Student: The target is a CBM-cenC domain-containing protein from Chengkuizengella: MKYNYIKKRDYSFTGREILKSRNDLTNWRYWCTDSKVETNVETTPMGDVLEVTKVTPRRLNSILFQNIKMNPKNKKLKFSIWLKADRPHIATIKIQTMNSSESNTSDSIKVTNEWSYYKVTNKFLKDNEVITVVLWPGGFNGTSDAVYAWGASLVQI

The starting design is an 84-residue minibinder: MVDPNAKATQKKGGKDGEITYSKLIAKDKDGKILLEKPAELYINEKKKEFSIKLKGATEKERLIAQAAATNLLIRMEAKKDAKQ

Predicted structure:
Amino acid sequence: MKYNYIKKRDYSFTGREILKSRNDLTNWRYWCTDSKVETNVETTPMGDVLEVTKVTPRRLNSILFQNIKMNPKNKKLKFSIWLKADRPHIATIKIQTMNSSESNTSDSIKVTNEWSYYKVTNKFLKDNEVITVVLWPGGFNGTSDAVYAWGASLVQI
Amino acid sequence: MVDPNAKATQKKGGKDGEITYSKLIAKDKDGKILLEKPAELYINEKKKEFSIKLKGATEKERLIAQAAATNLLIRMEAKKDAKQ
Repeated sequence: MKYNYIKKRDYSFTGREILKSRNDLTNWRYWCTDSKVETNVETTPMGDVLEVTKVTPRRLNSILFQNIKMNPKNKKLKFSIWLKADRPHIATIKIQTMNSSESNTSDSIKVTNEWSYYKVTNKFLKDNEVITVVLWPGGFNGTSDAVYAWGASLVQI
Repeated sequence: MVDPNAKATQKKGGKDGEITYSKLIAKDKDGKILLEKPAELYINEKKKEFSIKLKGATEKERLIAQAAATNLLIRMEAKKDAKQ
């Protein structure tokens, strides 16, 4: 059975974690800036330690993001994160470069009152100097509802 | 809703930390124009805030404009980091 060859090939570029501050989003950068960001507010999706960040946006287009200096050319990247909310709503997560034609966005992720795992992937074909991962709690539908976030991750796959 | 991209003609304002734009064009990934209107986009980099004036816009157009402006701001921050 060839499963092991396929599995190894598929994972041969799965590297170490690229993001800094995976759980503590108080260290992320932000725009539309009066969002309240509180870390250690709740136990993880596994129910163990207080390590969850709550983001309460003040404005509909409040975002949190990390810029990572790297050249993504010829790499397939996955941004993933665990989310829930007190009120179900549509949020957005993104991988973005300075070249808009190579961005990828989960433009309709439904965050509910239960923890769920969300991801976006993209294969980048052009030279770039910065990759941006974005959490947009209200997404394109313009809500300011809070989200709880844990376990943000950017990896090569 | 498709994640729109933004292009704006920059016009510097005289106010501290503000950058203004006089036209907003939002396109999808294939280059299709989702919105093209005269607009005033005021960006305050110190406060990390923006506001948009968009005359005669429908609610859908306002949401597209806000998403496009947000994407522009993300690209502006990425460009600053690339230069450092």

Where do they meet?

Tutor: All structures and binding outcomes here are computed predictions, not measurements. The binder's helix lies across target strands bearing W31, I63, F65 and W136. Around them sit the target's polar R29, N67 and K94, and loops carrying M98, E129 and F140.

Student: Does the first mutant, D3L, L63F and A82P, bind worse than the start?

Tutor: Yes, it is predicted to bind worse, so the start remains the working design. Binder loop residue D3 originally pairs with target K94. On the helix, L63 grazes target F140 and A82 rests against target M98 and E129. The mutant cannot be placed reliably, so contacts cannot identify a cause.

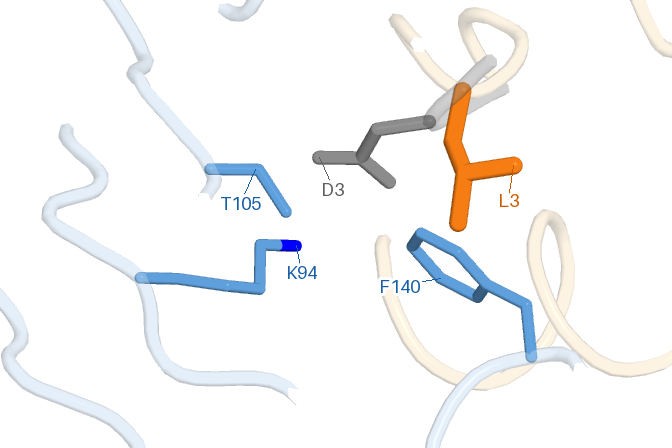
D3L laid onto the earlier pose near target K94, T105 and F140, with the old side chain gray, the new orange and target residues blue. Dashes in these pictures mark polar contacts in a single prediction; the text follows the consensus of the predictions, so the two can differ.

Student: E77V: keep or toss?

Tutor: Either, as predicted binding is unaffected; E77 stays. Valine at this helix position loses the salt bridge to target R29 but still touches target W31 and F65, suggesting that the charge is dispensable.

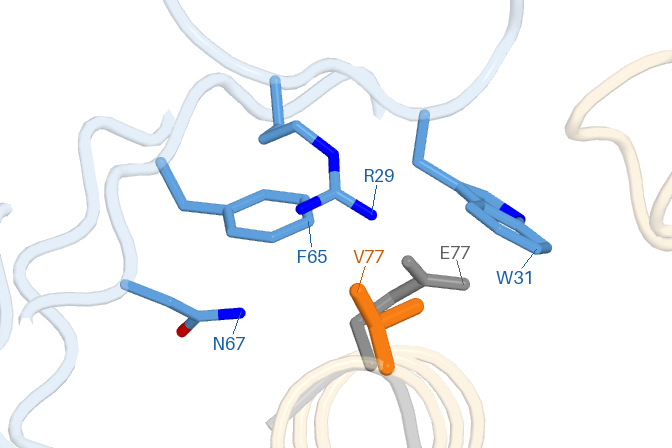
E77V beside target R29, W31, F65 and N67.

Student: Is L54A with Q66N and E77D likely to gain or lose affinity?

Tutor: Likely to gain, and it becomes the working design. The shorter D77 gives up target W31, retains the salt bridge to R29 and adds a hydrogen bond to target N67. Helix residue 66 loses its hydrogen bond to target N61, while binder F50 gains a backbone one. Loop position 54 has no lasting contact either way. The new bonds may help, but no swap is isolated.

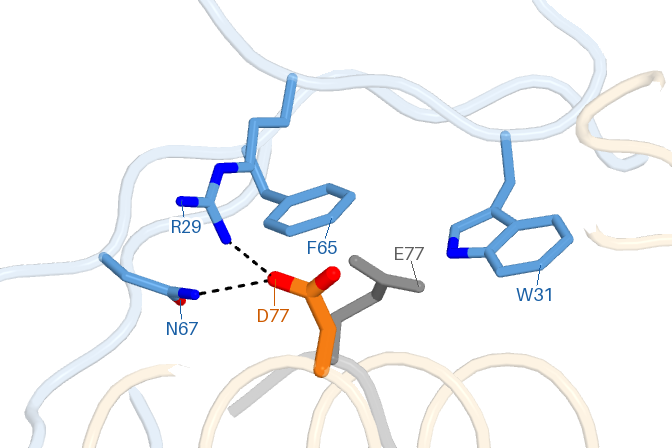
E77D beside target R29, W31, F65 and N67.

Student: Would A67S bind less well than that working design?

Tutor: No, about as well in the prediction, and A67 stays. Serine loses alanine's contacts with target W136 and F140, so that small nonpolar patch on the helix seems to contribute little.

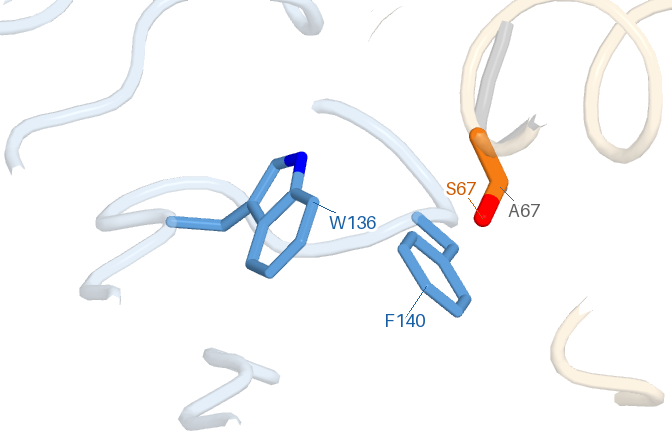
A67S near target W136 and F140.

Student: Would K79D with A82Q bind better or worse?

Tutor: Worse, by prediction, so both are dropped. These helix positions still touch target M98, and Q82 even adds a hydrogen bond to target E129. Elsewhere, binder F50 loses target C32 and binder A67 loses target W136. An extra hydrogen bond need not mean a better design.

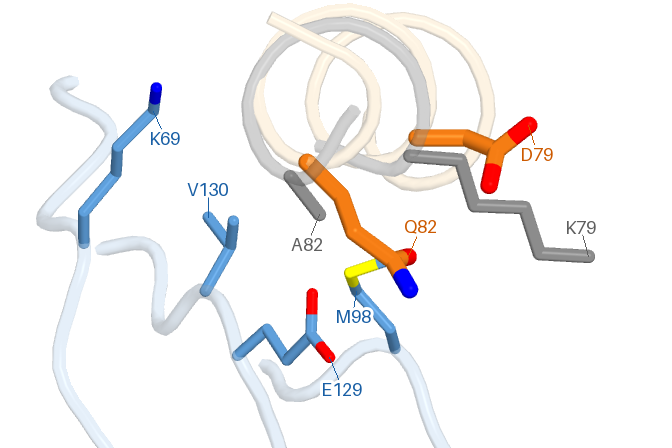
A82Q and K79D near target K69, M98, E129 and V130.

Student: Is it a worse binder after D3W?

Tutor: No, computed binding is about the same, and D3 stays. Tryptophan forfeits the salt bridge to target K94 and only brushes target F140, which suggests that this bridge is not essential.

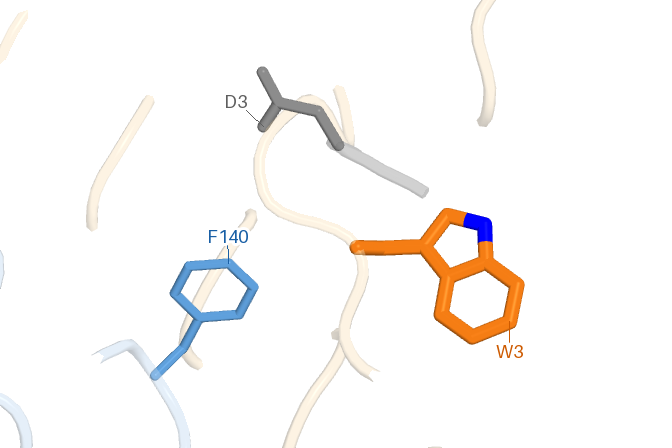
D3W near target F140, with the old binder laid onto the new pose.

Student: Keep or toss D77P?

Tutor: Toss; predicted binding is far worse. The salt bridge to target R29 and the contacts with target F65 and N67 disappear, and the binder shifts. Since valine is tolerated here earlier, lost charge is an unlikely explanation alone. Proline lacks the backbone hydrogen that a helix uses for bonding, and probably distorts it.

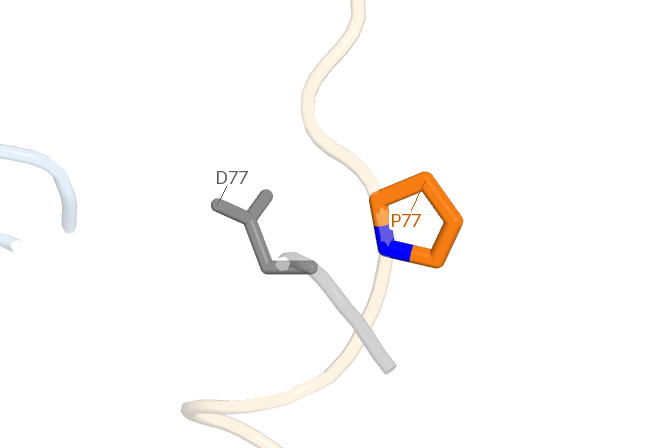
D77P, with the old binder laid onto the new pose and no target residue close enough to draw.

Student: Should L63I with N66Q gain or lose affinity?

Tutor: Likely neither, so the working design stands. I63 touches target F140 as leucine does, while Q66 leaves target N61. Restoring glutamine at little apparent cost hints that Q66N is not the main source of the earlier gain.

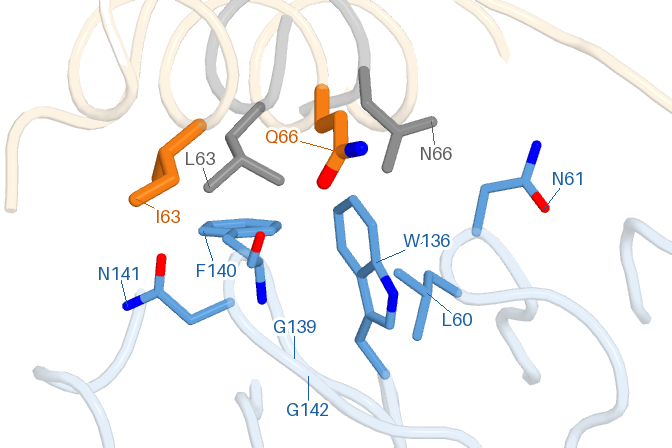
N66Q and L63I among target L60, N61, W136, G139, F140, N141 and G142.

Student: Would D3S, E49L and R75K together bind less well?

Tutor: No, they are expected to bind about as well, and none is adopted. S3 loses the bridge to target K94, and helix residue K75 keeps target M98 but loses S100. On a binder strand, L49 settles against target C32 and R59. These changes may offset each other, or each may matter little.

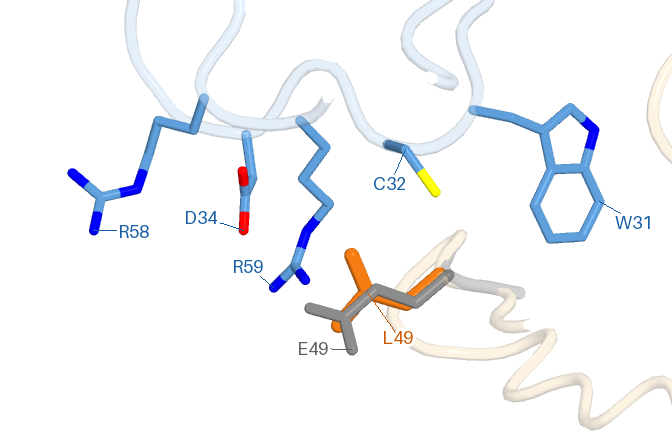
E49L near target W31, C32, D34, R58 and R59.

Student: Better or worse with A67L, T70W and N71L?

Tutor: Worse in the prediction, so they are discarded. On the helix, W70 adds target N61 to threonine's contacts with I63 and W136. However, L67 loses target F140, and L71 cannot make asparagine's hydrogen bond to target K94. Crowding or that missing bond could be responsible.

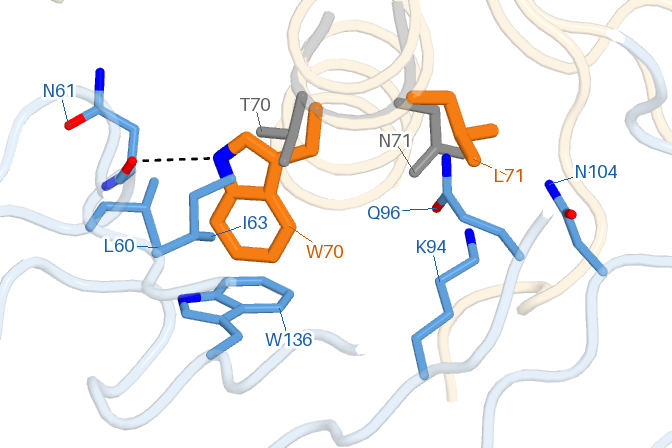
T70W and N71L among target L60, N61, I63, K94, Q96, N104 and W136.

Student: Does A82E make a worse binder?

Tutor: Yes, modelled binding is worse, and A82 stays. Glutamate still lies against target M98 and E129, but brings its negative charge close to that of E129. Repulsion is plausible, though size may matter too, since the mutant carrying neutral Q82 also fares worse.

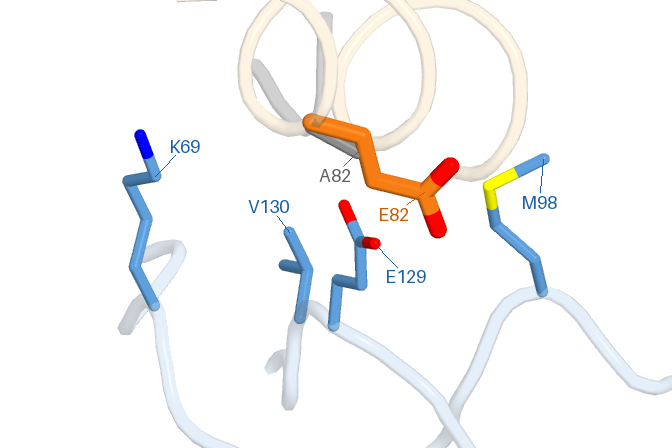
A82E near target K69, M98, E129 and V130.

Student: T70R: keep or toss?

Tutor: Keep; predicted binding improves, making this the working design. Arginine preserves the contacts with target I63 and W136, adds N61, and hydrogen-bonds to the backbone of target G139 and F140. Its long stem can cover nonpolar surface while its tip reaches backbone oxygens, which probably explains the gain.

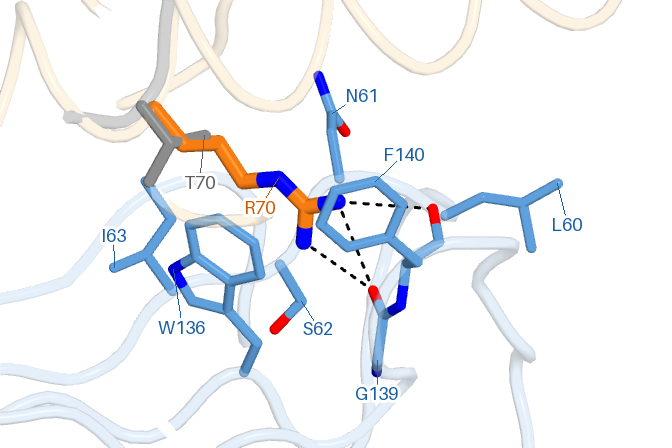
T70R among target L60, N61, S62, I63, W136, G139 and F140.

Student: Is affinity likely to rise or fall with K7E and G13A?

Tutor: Likely to rise, and both join the working design. Neither strand position has a persistent target contact before or after, and binder I74 loses target Q96. The contacts do not explain this improvement.

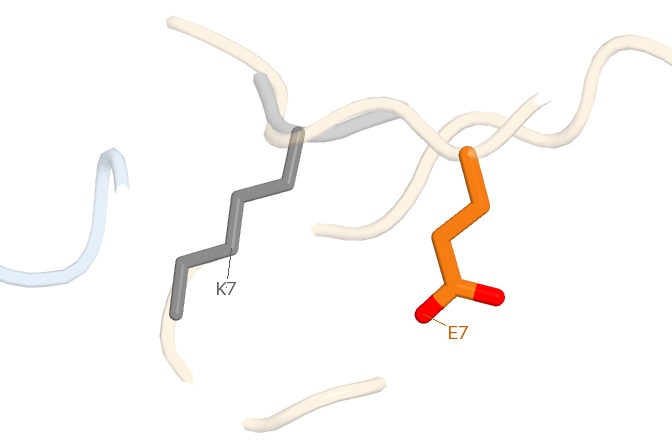
K7E, with the old binder laid onto the new pose and no target residue close enough to draw.

Student: Would the mutant with V2I, N71E and A78L bind less well?

Tutor: Yes, less well by prediction, so it is set aside. Loop position 2 stays marginal. E71 loses the hydrogen bond to target K94 and the contact with W136. Helix residue L78 keeps target M98 and V130 and reaches N67, whose hydrogen bond with binder D77 disappears. Leucine may crowd that spot, but this is also another setback involving replacement of N71.

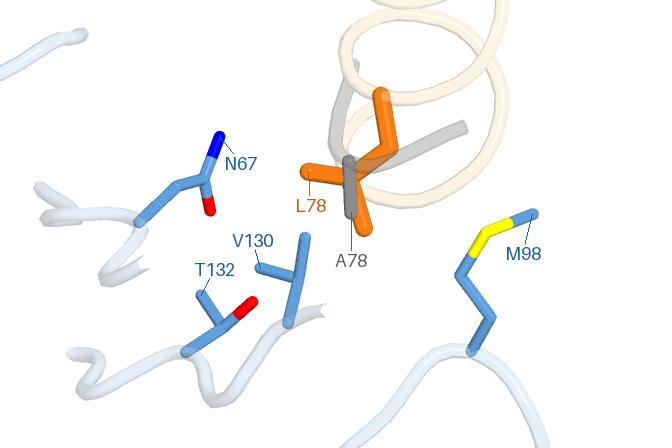
A78L near target N67, M98, V130 and T132.

Student: Would N44Q, A67Y and D77E bind better or worse?

Tutor: Worse, as computed, and none is kept. Strand position 44 still only skims target W31, and Y67 meets target W136 and F140 as alanine does. E77 retains the bridge to target R29 but loses the bond to target N67. That loss or tyrosine's bulk may be the cost.

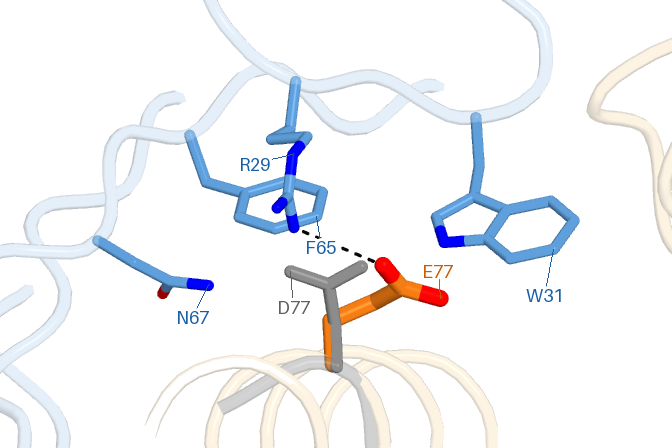
D77E beside target R29, W31, F65 and N67.

Student: Is the binder worse after V2I and D77S?

Tutor: No, predicted binding is about the same, and the working design stands. Position 2 still hardly reaches target F140. Serine replaces the salt bridge with a hydrogen bond to target R29 and maintains the contacts with target N67 and F65, so a short, neutral polar group appears sufficient.

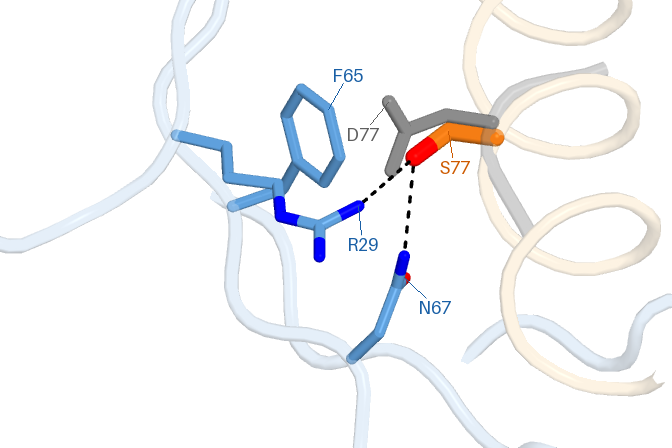
D77S beside target R29, F65 and N67.

Student: Keep or toss S51K with R75E?

Tutor: Either; expected binding holds, and neither is carried forward. Strand position 51 remains at the fringe of target R59. Position 75 trades target M98 and N99 for a hydrogen bond to S100, apparently tolerating either charge.

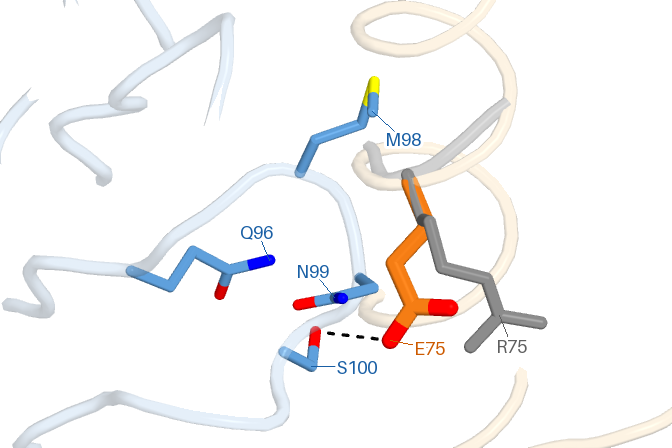
R75E near target Q96, M98, N99 and S100.

Student: Which design is best overall?

Tutor: The one carrying K7E, G13A, L54A, Q66N, T70R and E77D, predicted to bind far better than the start, with a confidently modelled interface: MVDPNAEATQKKAGKDGEITYSKLIAKDKDGKILLEKPAELYINEKKKEFSIKAKGATEKERLIANAAARNLLIRMDAKKDAKQ

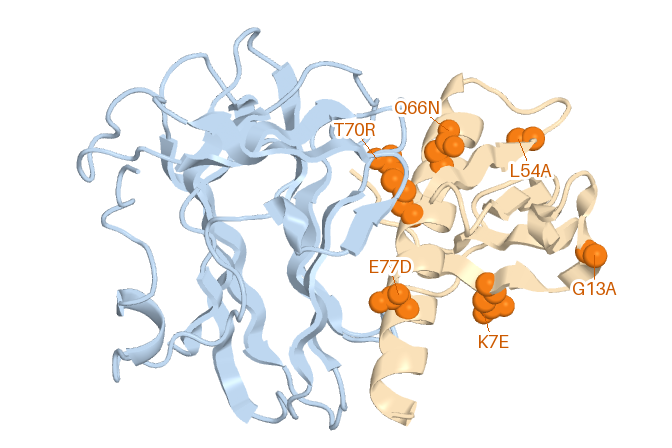
The final complex, with the target pale blue, the binder pale orange and side chains that differ from the start as orange spheres.

Student: What does this target want from a binder?

Tutor: The predictions favor an intact helix across its strands. Binder F50, L73 and I74 cover the nonpolar surface around target W31 and I63, and binder D81 pairs with target R29, though no swap tests these positions. The clearest gain is arginine at binder position 70, reaching the target's loop backbone.

At binder position 77, short polar aspartate or serine can engage both target R29 and N67. Asparagine at 71 and small alanines at 78 and 82 look worth retaining, although only 82 is tested alone. Binder positions 3 and 75 are more forgiving, and E7 with A13 helps for reasons the contacts leave open.

The predictions argue against proline at 77, glutamate at 82 beside target E129 and, more tentatively, bulky side chains at binder positions 67 and 78.